Fitting a nanobody to a protein repair methyltransferase

How does a protein grip a surface that is partly oily and partly polar? This site on protein-L-isoaspartate O-methyltransferase from Bacillota offers helix tyrosines, nonpolar side chains on strands and loops, and loop backbone that can form hydrogen bonds. A binder has to cover the nonpolar parts without stranding polar groups away from water. Every structure and every shift in binding described here comes from computation, with nothing measured.

The target sequence: MRSAGEKKLYRFFKNLDRSLFIDNEYKAYAHIDSALPIGHGQTISQPSLVYTMTLRLELNKELKVLEVGTGSGYQTAFLAEFAGEVYTVERIEELSIKAKQRLESLGYRNIFYKIGDGSMGWQEHQPFDRIIVTAAAVRIPDPLLGQLKPGGKMIIPVGSRGIQNLLLINKDQNGRITSEALEPVLFVELKGSYGWSKDYDMENP

The starting nanobody, a single antibody domain of 113 residues: QVQLQESGGGLVQPGGSLRLSCAASGTIFSLRFTGWYRQAPGKERELVASILPFGKIIYAESVEGRFTISRDNVKNTLYLQMNSLKPEDTAMYYCRDDDSESWGQGTQVTVSS

Predicted starting complex, target first:
């Protein structure tokens, strides 16, 4: 039995047309429950995974959320629908501009956009109640842990280039960090100062 | 950058078969997204078949059941087995590695009686 909040999320999930976020030859395949390429070496996330990540963040309209990796804006729409404010960082300017246009056309007014290094978070607006990272890291970036409020949650893929585990990170009221592995995933690399190192990439192609 | 070379095209009668190959050099194919596209004269390039993450495969509706995409990671080669060919399958066929955004130069497939 799903809670009332979970039922609303499921209805939104079923009704949001992923094809609105795809401009290439994969648009006709938006219904497929898989990540799809969107250009620039980036992907739009698997719909069922977006649902799971949103659900496990436990969102409500009082919460301030950081998203690292705006991408297509598909995950961002879920955050904006259920959170109070969404701060989203995208390294690739063209993706950020397009995501903003899509999300504004859908009527969202609670999203704040930054083009930059998401592995450093968004220091000017810290702390955040929730953090979601939509790119894979070798380890959890220290700036993101620091920007997470006591009592906050973070969802982040962590692992190697070939496969990662999606982690749910909880910070308790005393600042203690616990983690739970949710499922194996395959995300694009998190780039930036606290992302994948050059040496790691050369040794693990 | 991945360098891609298609082969295996040609002239074939309706109902015939062809097997396209795409050899990659330099580096291996991406684990996530590789596929075949085609472009007929005067038409936009369209996706024919793609191998997605975790081995999921998609086909264009027009070719489903007739075409089979596969990849040999040892030979670093992508294949498209095309059976029951129809005149509307006539096009230049391209392979692509979506992560590196590399295209091959194409191989012509012509289906005519």
């Amino acid at each position: 039995m799903r809670s009332a909040g979970e039922k609303k999320l499921y209805r939104f999930f079923k009704n949001l047309d992923r094809s609105l976020f795809i401009d290439n030859e994969y648009k006709a395949y938006a219904h497929i429950d898989s990540a799809l390429p969107i250009g620039h070496g980036q992907t739009i996330s698997q719909p069922s995974l977006v649902y799971t990540m949103t659900l496990r963040l436990e969102l409500n309209k009082e919460l301030k959320v950081l998203e690292v990796g705006t991408g297509s804006g598909y995950q961002t729409a879920f955050l904006a629908e259920f959170a109070g404010e969404v701060y989203t960082v995208e390294r690739i300017e063209e993706l950020s501009i397009k995501a903003k246009q899509r999300l504004e056309s859908l009527g969202y007014r609670n999203i704040f956009y930054k083009i930059g290094d998401g592995s450093m978070g968004w220091q000017e607006h810290q702390p955040f109640d929730r953090i979601i990272v939509t790119a894979a890291a070798v380890r959890i970036p220290d700036p993101l842990l620091g920007q997470l409020k006591p009592g906050g949650k973070m969802i982040i893929p962590v692992g190697s280039r070939g496969i990662q585990n999606l982690l749910l990170i909880n910070k308790d009221q005393n600042g203690r960090i616990t983690s739970e592995a949710l499922e194996p995933v395959l995300f694009v690399e998190l780039k930036g100062s606290y992302g994948w190192s050059k040496d790691y990439d050369m040794e693990n192609p | 950058q991945v360098q891609l070379q298609e082969s295996g095209g040609g002239l074939v009668q309706p109902g015939g078969s062809l097997r396209l190959s795409c050899a990659a050099s330099g580096t291996i194919f991406s684990l996530r997204f590789t596929g075949w596209y085609r472009q007929a004269p005067g038409k936009e390039r369209e996706l024919v078949a793609s191998i997605l993450p975790f081995g999921k495969i998609i086909y264009a509706e027009s070719v489903e059941g007739r075409f089979t995409i596969s990849r040999d990671n040892v030979k670093n080669t992508l294949y498209l087995q095309m059976n029951s060919l129809k005149p509307e399958d006539t096009a230049m066929y391209y392979c692509r590695d979506d992560d590196s955004e590399s295209w091959g130069q194409g191989t012509q497939v012509t289906v005519s009686s």

Residues are numbered sequentially along each chain, not by an antibody scheme. In the starting model, the binder's framework and CDR2 loop meet the target's helical E25, Y26 and Y29. CDR1 lies against target A35, L36, P37 and T43, CDR1 and CDR2 both reach target L186, and CDR3 touches target Y26, P37 and H40. Each step alters the best design so far, called the parent.

Step 1. The binder takes I to P at position 58, Y to S at position 59 and D to T at position 99. I58 rests against target Y26, Y29 and I32, while Y59 only grazes target Y29, and D99 target G41. The variant is predicted to associate far less readily than the parent and is dropped. No reliable bound arrangement emerges. Proline may distort the backbone at a well-packed position, but the three changes cannot be separated.

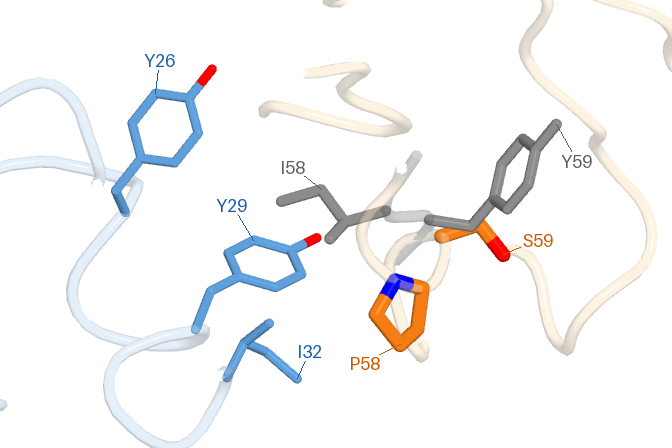
I to P at position 58 and Y to S at position 59 near target Y26, Y29 and I32, with old side chains gray, new ones orange and target residues blue. The close-ups each come from a single predicted structure, whose polar contacts are dashed; some don't hold up in repeat predictions, and the text doesn't count them.

Step 2. The change is S to G at position 50, in CDR2, where the serine touches target Y26 and hydrogen-bonds to it. The parent is expected to remain the better binder, so serine stays. Glycine makes no lasting contact, and the surroundings rearrange. Binder Y37 and F33 take up contact with target Y26, and binder L31 reaches target L186, but F33 leaves target A35, L36 and T43. A small side chain here probably helps keep the neighbors seated.

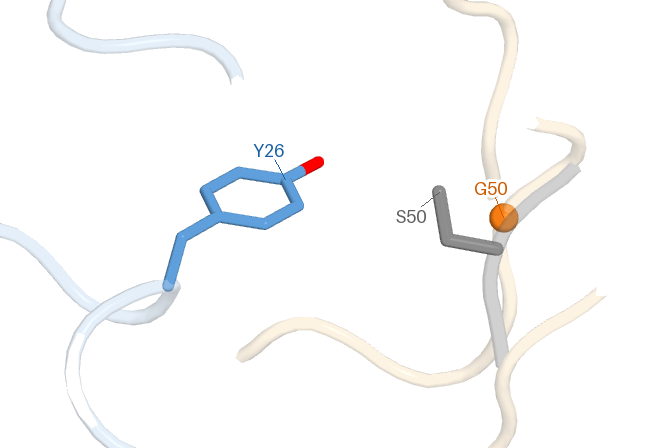
S to G at position 50, beside target Y26.

Step 3. Next comes R to H at position 32, in CDR1, where the arginine lies against target L186 and V188. The modelled interface is plausibly less stable, and the change is discarded. Histidine holds no steady contact, although binder L31 now meets target R161. The short ring seems unable to stand in for arginine's long, flexible chain.

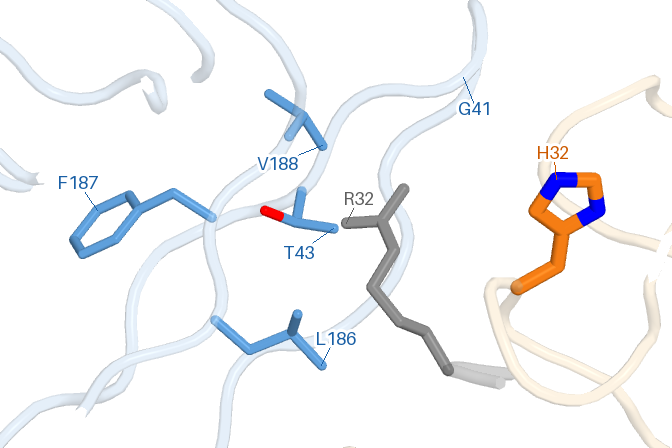
R to H at position 32, with target G41, T43, L186, F187 and V188.

Step 4. This step combines L to I at position 31, L to Y at position 52 and F to M at position 54. L31 skims target G162, L52 sits on target L36, and F54 covers target I163, V185 and L186. If these changes were made, predicted binding would be severely compromised, so the parent stands. The variant has no convincing placement on the target. It enlarges one packed side chain and removes the ring from another, and either could be responsible.

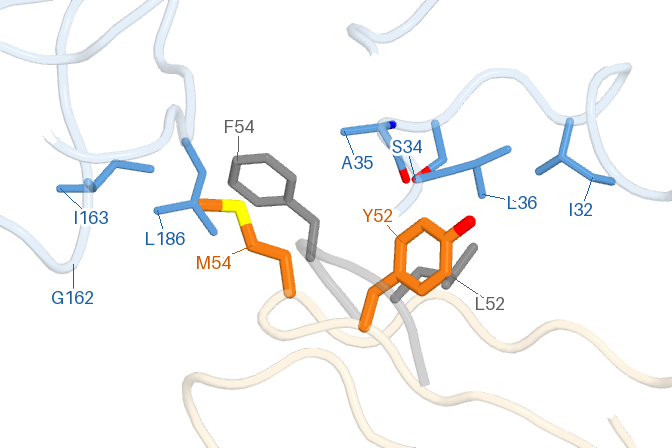
L to Y at position 52 and F to M at position 54, laid onto the parent's pose near target I32, L36, I163 and L186.

Step 5. The changes are S to Q at position 50, F to H at position 54 and D to N at position 99. S50 bonds to target Y26, F54 lies on the nonpolar patch around target L186, and D99 brushes target G41. The variant shows much poorer predicted binding and is set aside. With no dependable model of the complex, the cause is open. Glutamine may need more room than serine, and histidine may suit the oily patch less than phenylalanine.

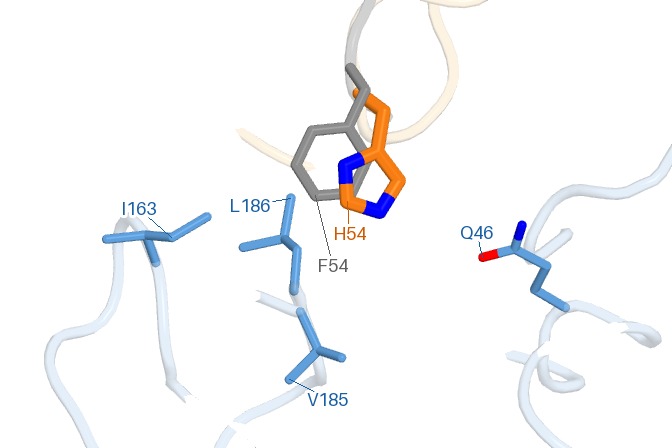
F to H at position 54, with target Q46, I163, V185 and L186.

Step 6. Here the binder gets R to F at position 32, Y to L at position 59 and E to Q at position 101. R32 contacts target L186 and V188, Y59 grazes target Y29, and E101 touches target H40 and hydrogen-bonds to its backbone. The binder is now computed to bind less readily, and the parent is kept. F32 retains L186 but not V188, L59 still just reaches Y29, and Q101 merely brushes target G39 and H40. Losing the backbone bond may contribute, since a neutral amide is a weaker acceptor than a carboxylate.

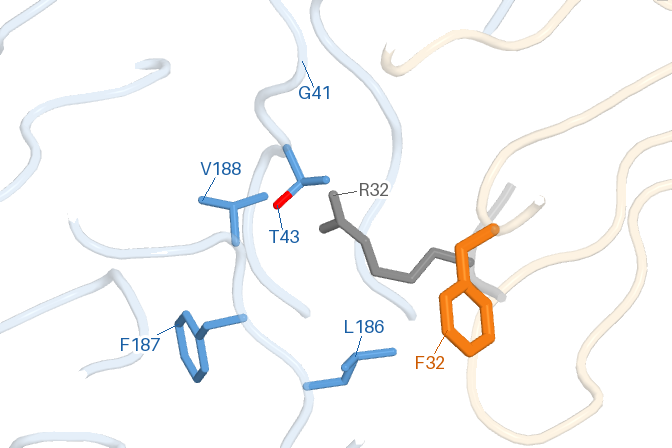
R to F at position 32, with target G41, T43, L186, F187 and V188.

Step 7. The single change is Y to P at position 59, whose tyrosine makes only glancing contact with target Y29. The variant is predicted to associate less readily than the parent and is not kept. Proline has no steady contact, but so small a loss hardly explains the result. Its ring may disturb the backbone next to binder I58.

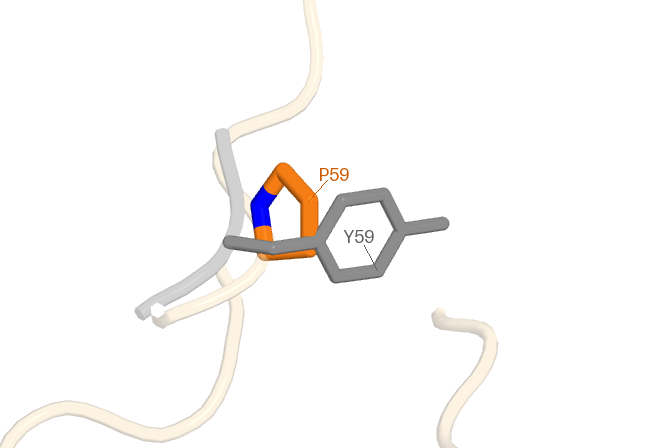
Y to P at position 59, with no target residue close enough to be drawn.

Step 8. The change is P to Q at position 53, in CDR2, where proline lightly touches target S34, A35 and L186. With this change, the parent is expected to be outperformed, and the variant becomes the new parent. Q53 lies against target L186 and hydrogen-bonds to its backbone, while binder R32 gains a bond to the backbone of target G41. Glutamine's reach and amide tip probably let it satisfy a polar group that proline cannot.

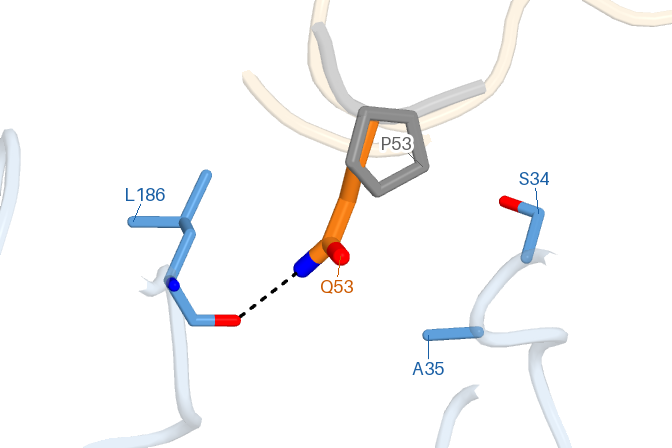
P to Q at position 53, with target S34, A35 and L186.

Step 9. This step brings R to Q at position 32, L to K at position 52 and D to A at position 98. R32 bonds to the target's G41 backbone, L52 rests on target L36, and D98 bonds to target Y26 while touching target P37. The modelled interface is plausibly far less stable, so the parent remains. No trustworthy complex is found. Putting a charge against leucine and removing the acid that serves Y26 could each be costly.

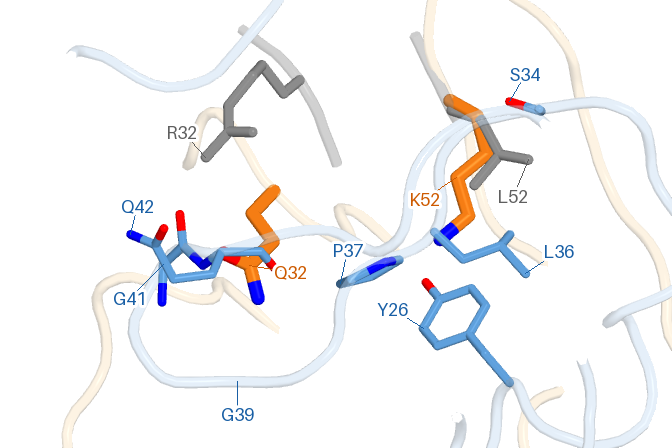
R to Q at position 32 and L to K at position 52, laid onto the parent's pose near target Y26, L36, P37 and G41.

Step 10. L to Y at position 52 now appears alone, replacing the leucine that sits on target L36. If it were made, predicted binding would be badly compromised, and leucine stays. The variant finds no reliable placement, probably because a long ring with a polar tip fits this nonpolar spot poorly. This change alone could account for the outcome of step 4.

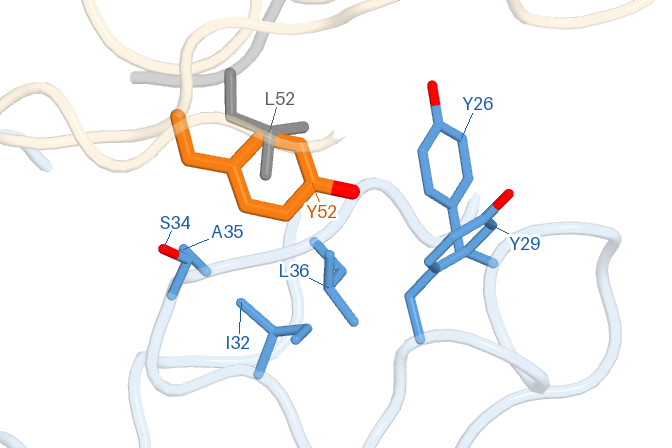
L to Y at position 52, with target Y26, Y29, I32 and L36.

Step 11. The changes are S to P at position 50, F to Y at position 54 and D to E at position 98. S50 and D98 both bond to target Y26, D98 also touches target P37, and F54 lies on target I163 and L186. The variant shows better predicted binding and becomes the parent. P50 nestles against target Y29, and Y54 keeps L186 and bonds to its backbone. The longer E98 keeps its predecessor's contacts and also presses on Y26, perhaps making the serine's bond dispensable. Binder L47 gains contact with target E25 and a bond from its own backbone to Y29, and binder L52 reaches Y26. Binder R32 loses its G41 bond, and binder I58 leaves Y26. The credit belongs to the three changes together.

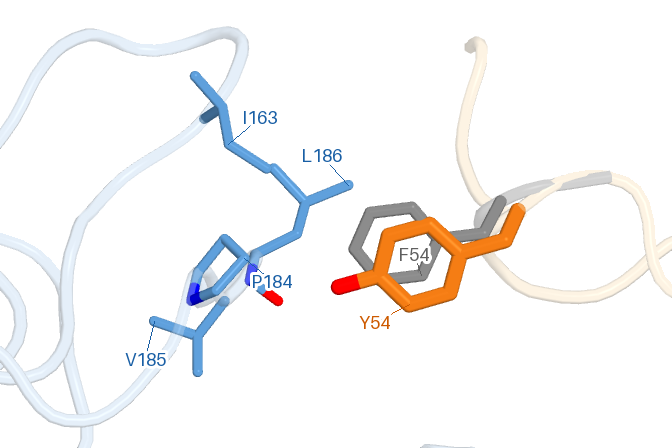
F to Y at position 54, with target I163, P184, V185 and L186.

Step 12. The change is E to I at position 101, in CDR3, where glutamate bonds to the backbone of target H40. The binder is now computed to bind less readily, so glutamate is retained. Isoleucine cannot form that bond and makes no lasting contact. Binder E98 also loses its hold on target Y26 and P37, which suggests that E101 helps position the loop. That fits the result with glutamine in step 6.

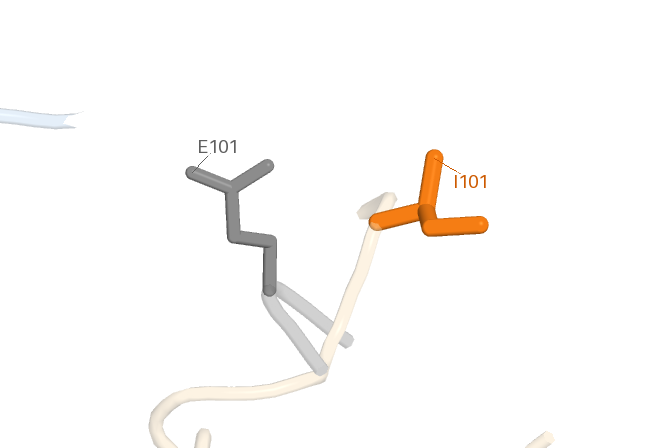
E to I at position 101, with the parent laid onto the new pose and no target residue close enough to be drawn.

Step 13. The binder takes R to Y at position 32, L to F at position 52 and Y to F at position 54. R32 touches target L186, L52 lies on target Y26 and L36, and Y54 bonds to the L186 backbone. The variant is predicted to associate less readily than the parent and is dropped. Y32 only skims target R161, and F54 touches L186 without the bond. F52 spreads across target Y26, Y29, I32 and L36, so a ring can fit here, hinting that the hydroxyl is the difficulty in step 10. Even so, the wider contact does not bring a net gain.

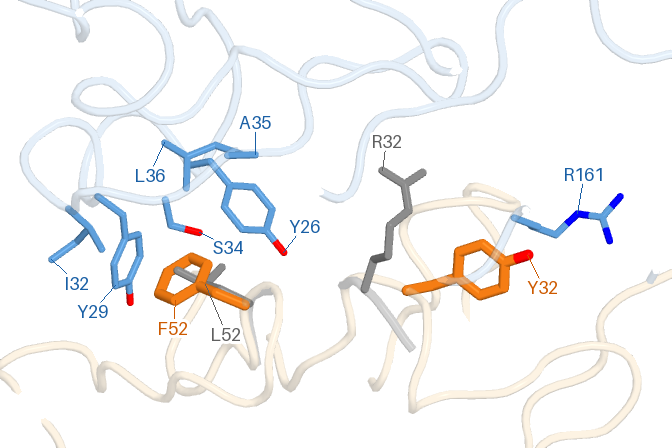
L to F at position 52 and R to Y at position 32, with target Y26, Y29, I32, L36 and R161.

Step 14. This step combines P to R at position 50, L to Y at position 52 and I to F at position 58. P50 touches target Y29, L52 touches target Y26 and L36, and I58 touches target Y29 and I32. The parent is expected to be by far the better binder and is kept. No credible bound arrangement appears. Three larger side chains probably crowd the same patch, though Y52 might be enough by itself.

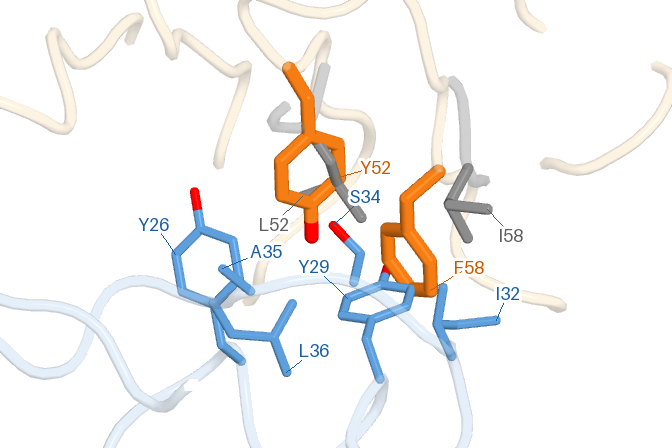
L to Y at position 52 and I to F at position 58, laid onto the parent's pose near target Y26, Y29, I32 and L36.

Step 15. The changes are L to N at position 31, K to R at position 56 and I to V at position 58. L31 has no steady contact, K56 rests on target I32, and I58 lies against target Y29 and I32. The modelled interface is plausibly more stable, and this variant becomes the parent. N31 stays clear of the target, R56 brushes target I32 and D33, and V58 keeps both of isoleucine's partners, while binder F33 loses target L36. These contacts do not explain the gain. A polar residue at 31 may suit the water around it, or R56 may be drawn toward the acidic D33.

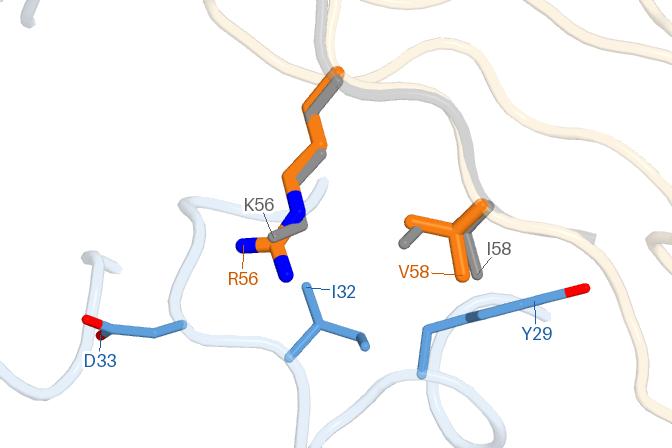
I to V at position 58 and K to R at position 56, with target Y29, I32 and D33.

Step 16. The change is P to L at position 50, where proline now sits against both target Y26 and Y29. If it were made, predicted binding would be severely compromised, so proline stays. The variant has no dependable placement. Together with the glutamine and arginine variants, this suggests that the space is too tight for a long side chain, polar or not.

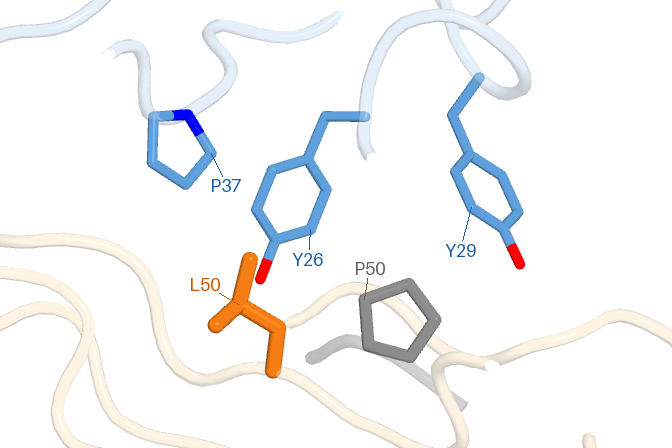
P to L at position 50, with target Y26, Y29 and P37.

The best design overall comes from step 15 and carries N31, P50, Q53, Y54, R56, V58 and E98. It is predicted to bind far better than the starting nanobody, with a confidently modelled interface.

Its sequence: QVQLQESGGGLVQPGGSLRLSCAASGTIFSNRFTGWYRQAPGKERELVAPILQYGRIVYAESVEGRFTISRDNVKNTLYLQMNSLKPEDTAMYYCRDEDSESWGQGTQVTVSS

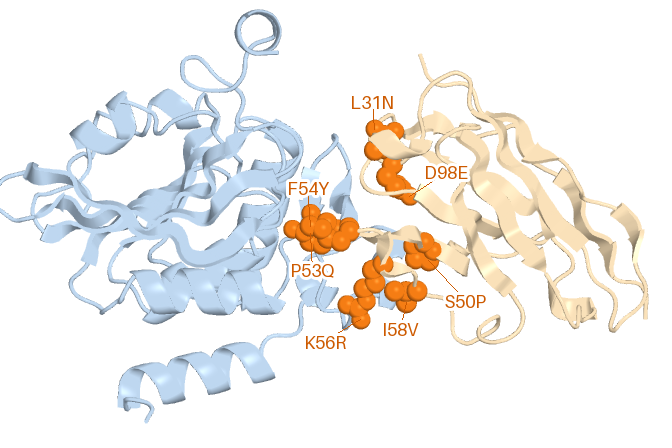
The final complex, with the target pale blue, the binder pale orange and side chains that differ from the start shown as orange spheres.

What does this target want? Around its Y26 and Y29, the predictions favor compact, nonpolar binder side chains: proline at 50, leucine at 52 and valine at 58. Binder L47 also lies on these tyrosines, and its backbone and that of binder A60 bond to Y29. Binder Y37 meets target E25, and binder F33 covers target A35, P37 and T43, although these supporting residues are never varied.

Elsewhere the predictions favor side chains that can hydrogen-bond. Binder Q53 and Y54 both touch target L186 and bond to its backbone, binder E98 bonds to target Y26, and binder E101 bonds to the backbone of target H40. The evidence is most direct for Q53 and E101, since those positions are changed on their own.

The predictions argue against glycine or long side chains at binder position 50, tyrosine at 52, proline at 59 and loss of the acid at 101. They also favor keeping arginine at 32, even though it is not among the final model's main contacts.